The target was an SCP2 sterol-binding domain-containing protein from a Pseudomonadota bacterium; domains of this family are known for holding lipids in a hydrophobic cavity. The binder was a nanobody of 120 residues. Every structure and every outcome below was computed, by scoring the interface in a predicted model, and none has been confirmed by experiment. Residues are numbered sequentially along each chain, not by an antibody scheme.

Target sequence: MAERPKPPADITPDDFYLKWLPEQAAAAPDQAAKLKGINAVIQIVLTGEGGGEYYMTIEDGKFSTAKGKAASPKLTITQSVPDWRAINAGTLNPQMAFMSGKLKISGDMSLAMKLGSIMGG

Starting nanobody sequence: QVQLQESGGGLVQAGGSLRLSCAASGSKSSDYPYGWYRQAPGKEREQVAGINSDGITAYADSVKGRFTISRDNDTVYLQMNSLKPEDTAVYYCAAAYNYPWFTARSRTYWGQGTQVTVSS

Predicted structure:
Amino acid sequence: MAERPKPPADITPDDFYLKWLPEQAAAAPDQAAKLKGINAVIQIVLTGEGGGEYYMTIEDGKFSTAKGKAASPKLTITQSVPDWRAINAGTLNPQMAFMSGKLKISGDMSLAMKLGSIMGG
Amino acid sequence: QVQLQESGGGLVQAGGSLRLSCAASGSKSSDYPYGWYRQAPGKEREQVAGINSDGITAYADSVKGRFTISRDNDTVYLQMNSLKPEDTAVYYCAAAYNYPWFTARSRTYWGQGTQVTVSS
Repeated sequence: MAERPKPPADITPDDFYLKWLPEQAAAAPDQAAKLKGINAVIQIVLTGEGGGEYYMTIEDGKFSTAKGKAASPKLTITQSVPDWRAINAGTLNPQMAFMSGKLKISGDMSLAMKLGSIMGG
Repeated sequence: QVQLQESGGGLVQAGGSLRLSCAASGSKSSDYPYGWYRQAPGKEREQVAGINSDGITAYADSVKGRFTISRDNDTVYLQMNSLKPEDTAVYYCAAAYNYPWFTARSRTYWGQGTQVTVSS
């Protein structure tokens, strides 16, 4: 099973959410196919220096991203920029981050678990 | 598959040091990020340290400055200095693809655990 590349260690949140992540979705059609039947908006909040707000939209398997605040997200995921970088680097386990409060998830928890299974996280 | 074998646990007095080792073997074991986790009786398992294939590390606040994670090819180490009774736990090595977002399926391989007991 081929491993997909991890993001560059110094990637900005803008480049990650607006460029890198959509490119990975396009390159992973087998995992993207598992998004069929899902219709949801997921808000991302990155706190601290260099942070920002982004949202991901899934429309029956179609994946897109935008900068800013979504009107009615089904999920909101909040984390600090340093924790976000550690998760992207693979050095902070996202499940353990959630249990310790470093990764905050609010909204549809059933959807959050389903997306974690499909998207790695 | 990745197989993990911990060693180096034991009984030590407060203020002392231990070095835990985790021998990793199996397909693509060098590409995995690794972590050290611990679980004290009646508590949830927590991550104390992590290291990826590029050598980037992360630590829990409770162990920063006292614990150092490192790796040498197929062996992952946790150097534990200035140990406190609160560090008493079973310590687990784990290999996990914790990369989010359309990567290879996230999968965690656990070792059997090694007991660390810090006496006052």

The site on the target combined three kinds of surface. A ridge running from A86 to P94 offered small side chains and exposed backbone, with the methionines M96 and M99 just beyond it. A greasy patch was formed by L21, L35, F63 and M119. The N-terminal stretch added the positive charges of R4 and K6.

In the starting model, the binder's framework residue Q47 hydrogen-bonded to the backbone of target T91 and N93, while Y37 and E44 rested on M96 and M99. In CDR2, N52 hydrogen-bonded to the backbone of A89, D54 formed a salt bridge with K6, and A58 touched T91. In CDR1, P33 lay against G90. CDR3 supplied the rest, with W101 and F102 in the greasy patch and Y97, N98, Y99 and P100 around it.

The first step joined two mutations, I51L in CDR2 and W101N in CDR3. The double mutant was inferior to the parent by the score, so the starting design was kept. In the parent, I51 made only slight contact with T91, whereas W101 lay against W20, L21 and M119. The variant had no reliable pose, so its new contacts cannot be read. Replacing a large aromatic side chain with a small polar one probably suited this greasy surface poorly, but the two mutations were not separated.

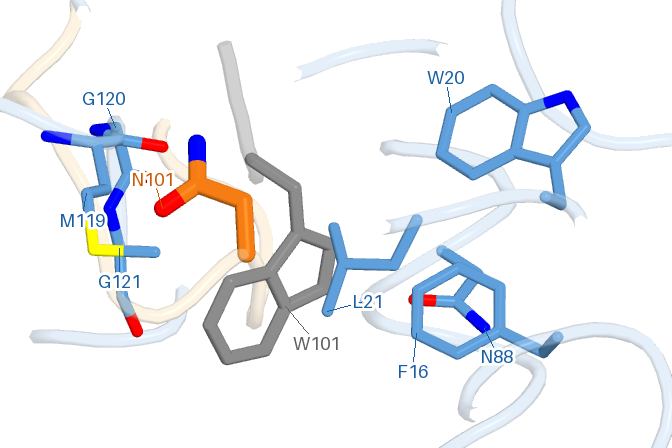
Close-up of W101N laid onto the parent's pose, with the old side chain in gray, the new one in orange and target residues including W20, L21 and M119 in blue. These views use one predicted model apiece and draw its polar contacts as dashes; the text follows the consensus of the predictions, so the two can differ.

The next step was A58H, at a CDR2 position facing the ridge. The modelled interface improved, and A58H became the new parent. A58 had touched only T91; H58 reached A86, T91 and L92. Elsewhere, the binder's S106 gained contact with G120. A likely reason is that histidine offers both more surface and more polarity than alanine's methyl group.

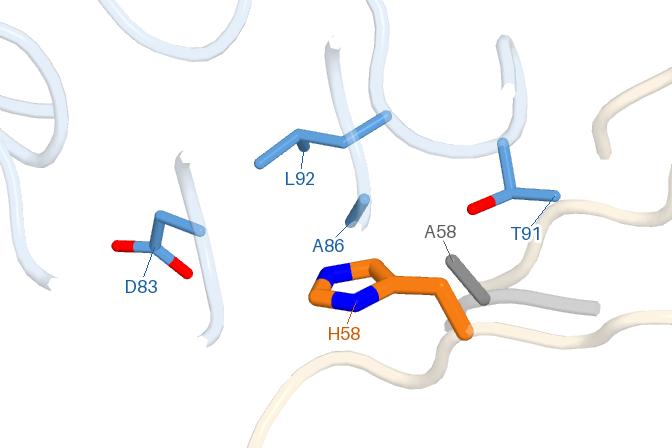
Close-up of A58H beside target residues D83, A86, T91 and L92.

Y99D then replaced a CDR3 tyrosine with a short, negatively charged residue. It was predicted to be strongly deleterious, and the parent was retained. Y99 had only grazed R4 in the parent, and the mutant could not be placed with confidence. An acid near an arginine might have been expected to help, so the contacts do not explain the size of the loss.

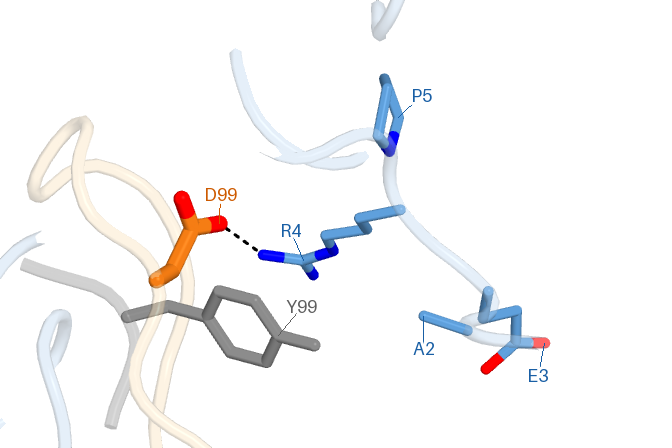
Close-up of Y99D near target residues A2, E3, R4 and P5.

S53Y placed a large aromatic side chain in CDR2, where the parent's serine lightly touched K6. By the score the mutant was far inferior, and S53 stayed. No dependable pose emerged from which to read the tyrosine's contacts. The added bulk may have been hard to fit at a position where the small serine sat close to the target.

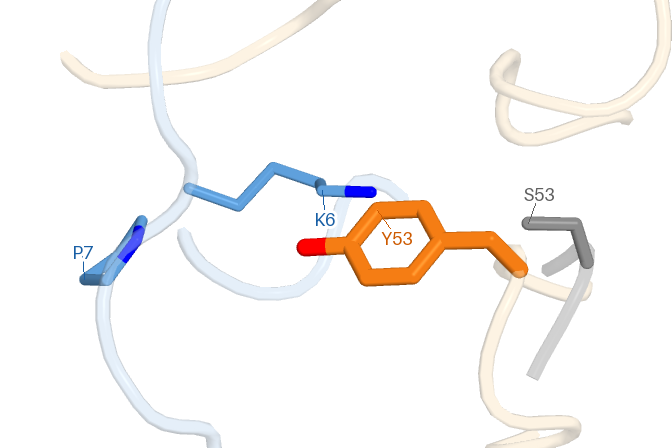
Close-up of S53Y near target residues K6 and P7.

Two arginines were introduced together in the following step, G50R in CDR2 and Y97R in CDR3. The modelled interface deteriorated sharply, and neither mutation was carried forward. G50 had brushed T91, while Y97 had no steady contact with the target in this parent. The model gave no trustworthy placement for the double mutant. Two long, charged side chains may have been difficult to accommodate, but this step cannot say which one did the harm.

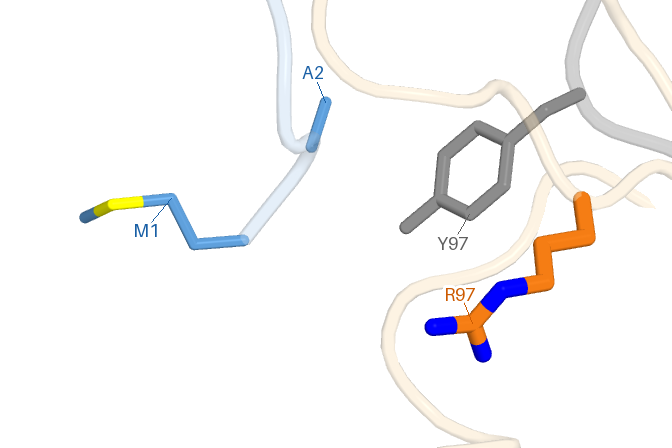
Close-up of Y97R laid onto the parent's pose, near target residues M1 and A2.

N98Y/R105V changed two CDR3 positions, one to a larger aromatic residue and the other to a smaller, uncharged one. The pair was predicted to be neutral, so the parent was unchanged. N98 had touched P94; Y98 spread over G90, L92, N93 and P94. R105 had barely met R4, while V105 lay against Q95. The binder also shifted, and F102 exchanged contacts with L21, A25 and F63 for one with M56. The broader contact of Y98 was probably offset by these losses in the greasy patch.

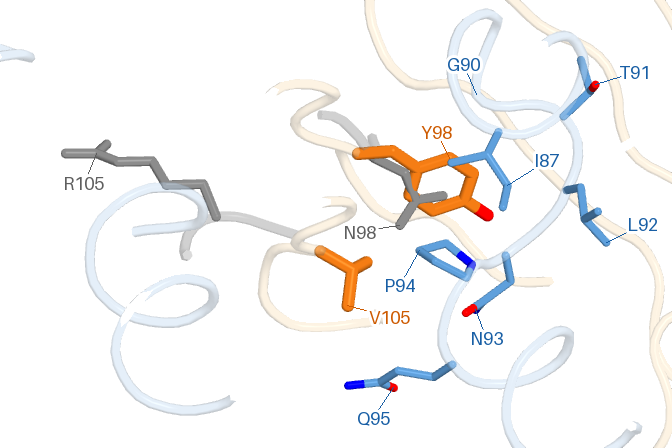
Close-up of N98Y/R105V along target residues I87, G90, T91, L92, N93, P94 and Q95.

H58S returned to the CDR2 position facing T91, exchanging the histidine for a small polar residue. By the score it was on a par with the parent, which therefore kept H58. The serine gave up the packing on A86 and L92 but hydrogen-bonded to T91, including its backbone. Y99 gained contact with G90, and W101 with F16. Hydrogen bonding by the serine may have made up for the histidine's lost surface.

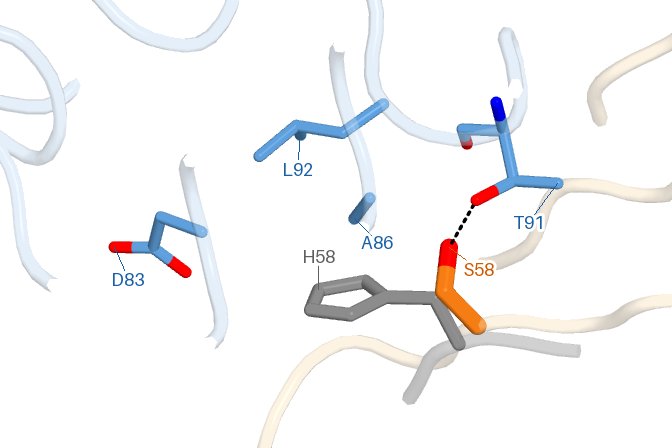
Close-up of H58S beside target residues D83, A86, T91 and L92.

Y99F removed only the hydroxyl group of the CDR3 tyrosine, leaving its aromatic ring. The mutation was predicted to be strongly deleterious, and Y99 was retained. The parent's tyrosine still made just a slight contact with R4, and the mutant lacked a confident pose. Loss of the polar hydroxyl is the only chemical difference, yet no hydrogen bond to the target was seen in the parent, so its role remains unclear.

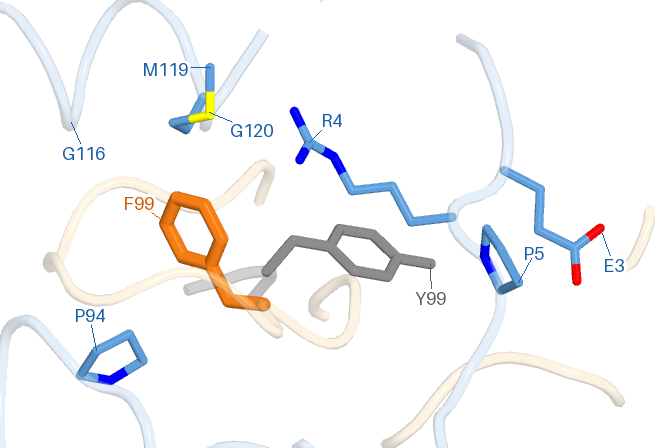
Close-up of Y99F near target residues including R4, P94, M119 and G120.

G50L tested a bulky, uncharged side chain at the CDR2 glycine that lay lightly against T91. The modelled interface deteriorated severely, and the glycine was kept. Once again no reliable pose was obtained. Since leucine carries no charge, size alone may be enough to cause trouble at this position, which would also fit the failure of the double mutant containing G50R.

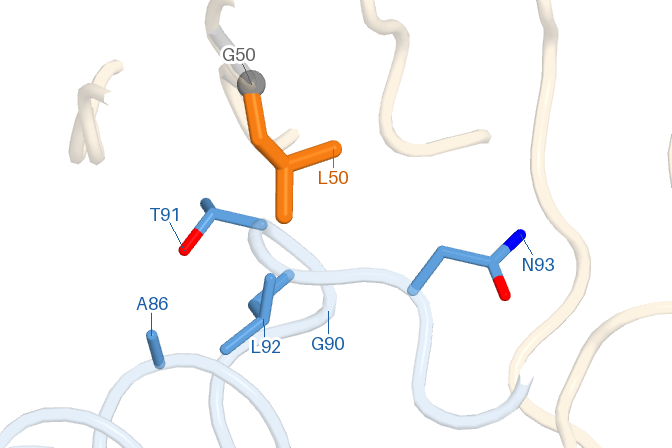
Close-up of G50L laid onto the parent's pose, near target residues A86, G90, T91, L92 and N93.

T108E put an acidic residue near the end of CDR3, where the parent's threonine had only skimmed N93. The mutant was superior by the score and became the parent. E108 itself had no steady contact with the target. Elsewhere, R45 gained contact with M96 and Y99 with E3, while S106 lost G120. These modest exchanges do not clearly explain the gain.

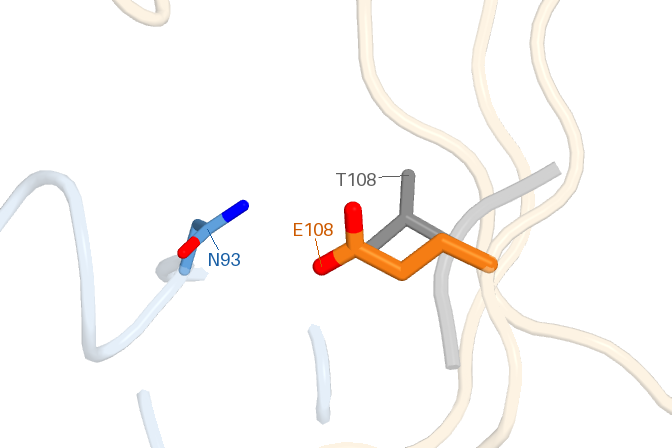
Close-up of T108E near target residue N93, with the old binder laid onto the new pose.

P33N/I56L paired a polar replacement in CDR1 with a change between two similar greasy residues in CDR2. Together they were predicted to be beneficial, and both were carried forward. N33 kept the proline's contact with G90, and L56 touched A9, A89 and T91 lightly, adding A89 to the isoleucine's neighbors. N98 gained contact with G90, E108 formed a hydrogen bond with N93, and Y99 lost E3. The extra polar contact may have contributed, but the credit cannot be divided between the two mutations.

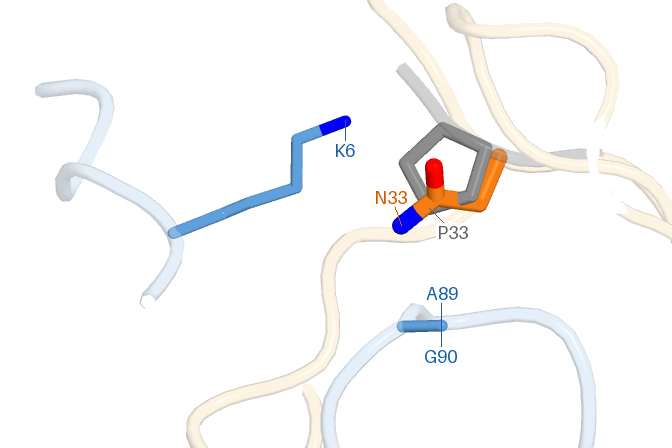
Close-up of P33N near target residues K6, A89 and G90.

W101D placed a short acid at the CDR3 position that, in this parent, filled the patch of L21, L35, F63 and M119. It was far inferior by the score, and the tryptophan stayed. D101 left the patch and formed a salt bridge with R4. The pose shifted, costing N98 its hydrogen bonds to the backbone of I87 and L92 as well as its contact with G90. The new charge pair probably could not repay the loss of a large hydrophobic surface.

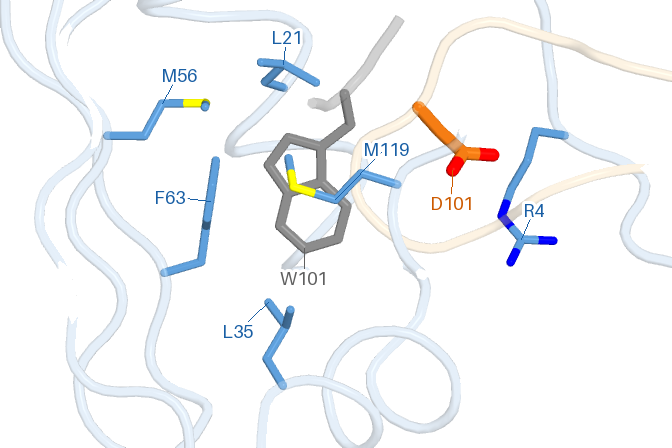
Close-up of W101D near target residues R4, L21, L35, M56, F63 and M119.

Y99H/P100Q altered two neighbors in CDR3. The modelled interface deteriorated, and the parent was kept. Y99 had rested on R4 and G120, while H99 only skimmed I87, N88 and G90. P100 had lain against P7, F16 and N88, and Q100 did little more than touch G120. The pose moved, and N98 again lost its contacts with I87, G90 and L92. Weaker packing by both new side chains offers a plausible reason, though their effects were not separated.

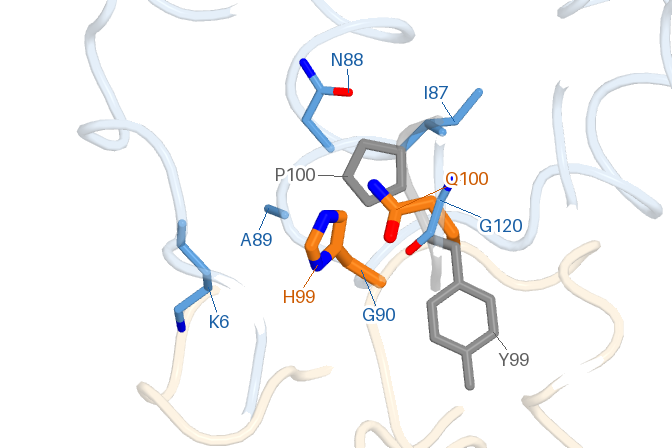
Close-up of Y99H/P100Q near target residues K6, I87, N88, A89, G90 and G120, with the old binder laid onto the new pose.

T103S trimmed one methyl group from a CDR3 side chain. The mutation was predicted to be deleterious, and T103 was retained. The threonine had lain against target residues I87, P94 and L103; the serine only grazed R4, Q31, M119 and G120 after a shift in pose. W101 gained a backbone hydrogen bond with M119, but N98 lost its bond to L92, Y99 lost G120 and P100 lost F16. The missing methyl probably weakened the hold on the greasy residues.

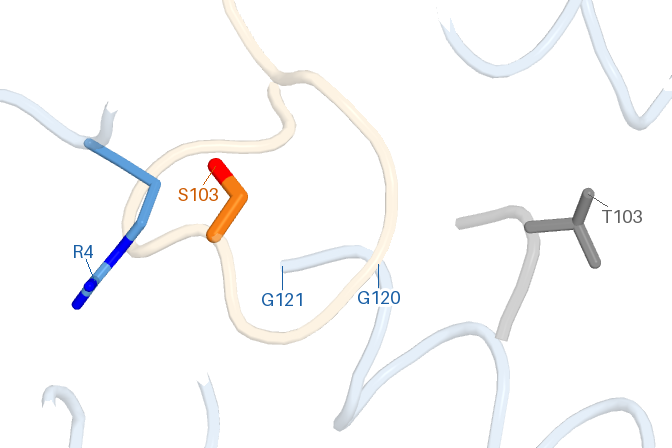
Close-up of T103S near target residues R4, G120 and G121, with the old binder laid onto the new pose.

R105L replaced a charged CDR3 side chain with a hydrophobic one. By the score it was far inferior, and the parent stood. R105 had lain against N93 and P94, whereas L105 moved to Q95 and G116. W101 gained Q31, but N98 lost its hydrogen bond to the backbone of L92 and A104 lost G116. Loss of arginine's long, polar reach along the ridge may have contributed, although the contacts only partly account for so large an effect.

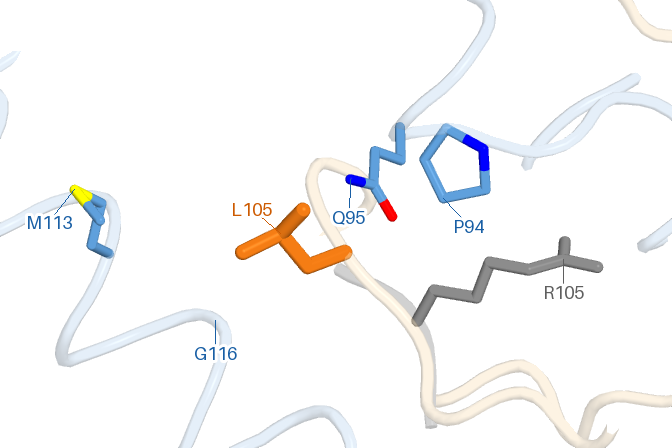
Close-up of R105L near target residues P94, Q95, M113 and G116, with the old binder laid onto the new pose.

The best design overall was therefore the parent carrying P33N, I56L, A58H and T108E. It was predicted to be far superior to the starting design, with a confident modelled interface.

Final nanobody sequence: QVQLQESGGGLVQAGGSLRLSCAASGSKSSDYNYGWYRQAPGKEREQVAGINSDGLTHYADSVKGRFTISRDNDTVYLQMNSLKPEDTAVYYCAAAYNYPWFTARSREYWGQGTQVTVSS

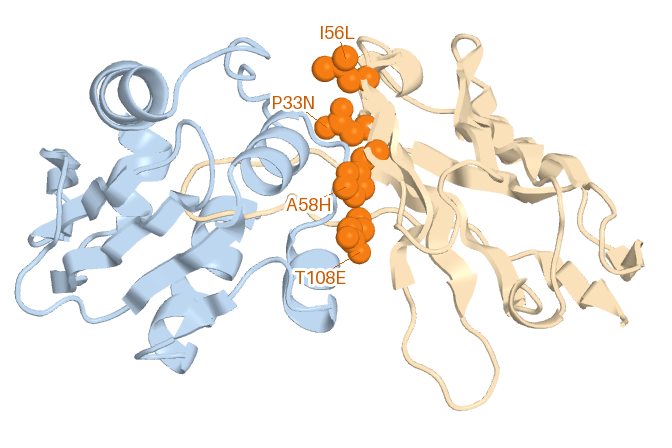
The whole final complex, with the target in pale blue, the binder in pale orange and the side chains that differ from the start as orange spheres.

For this target, the predictions favor a binder that fills the greasy patch while meeting the ridge with compact or polar side chains. Position 101 calls for a large aromatic residue: W101 covered L21, L35, F63 and M119, aspartate there was costly, and asparagine failed in company with I51L. F102 lay alongside, against M56, I58, L115 and M119, but was never varied. Y99 also appears important, since aspartate and phenylalanine each failed alone and histidine failed together with P100Q, though its contacts do not fully show why.

Along the ridge, N98 hydrogen-bonded to the backbone of I87 and L92, and Q47 to that of T91 and N93. N52 and D54 supplied a bond to A89 and a salt bridge with K6. These look worth preserving, but only N98 was varied, and its tyrosine replacement was neutral alongside R105V. At position 58, a polar side chain able to engage T91 is favored, with histidine and serine scoring alike. T103 suits its greasy neighbors better than serine. R105 is preferred to leucine, while valine was tolerated only in that pair with N98Y. Glutamate at 108 is favored, and N33 with L56 is favored as a pair.

What to avoid is bulk at positions 50 and 53, where glycine and serine sit close to the target, and small polar or acidic replacements for W101. A new salt bridge with R4 is not expected to compensate for an emptied greasy patch.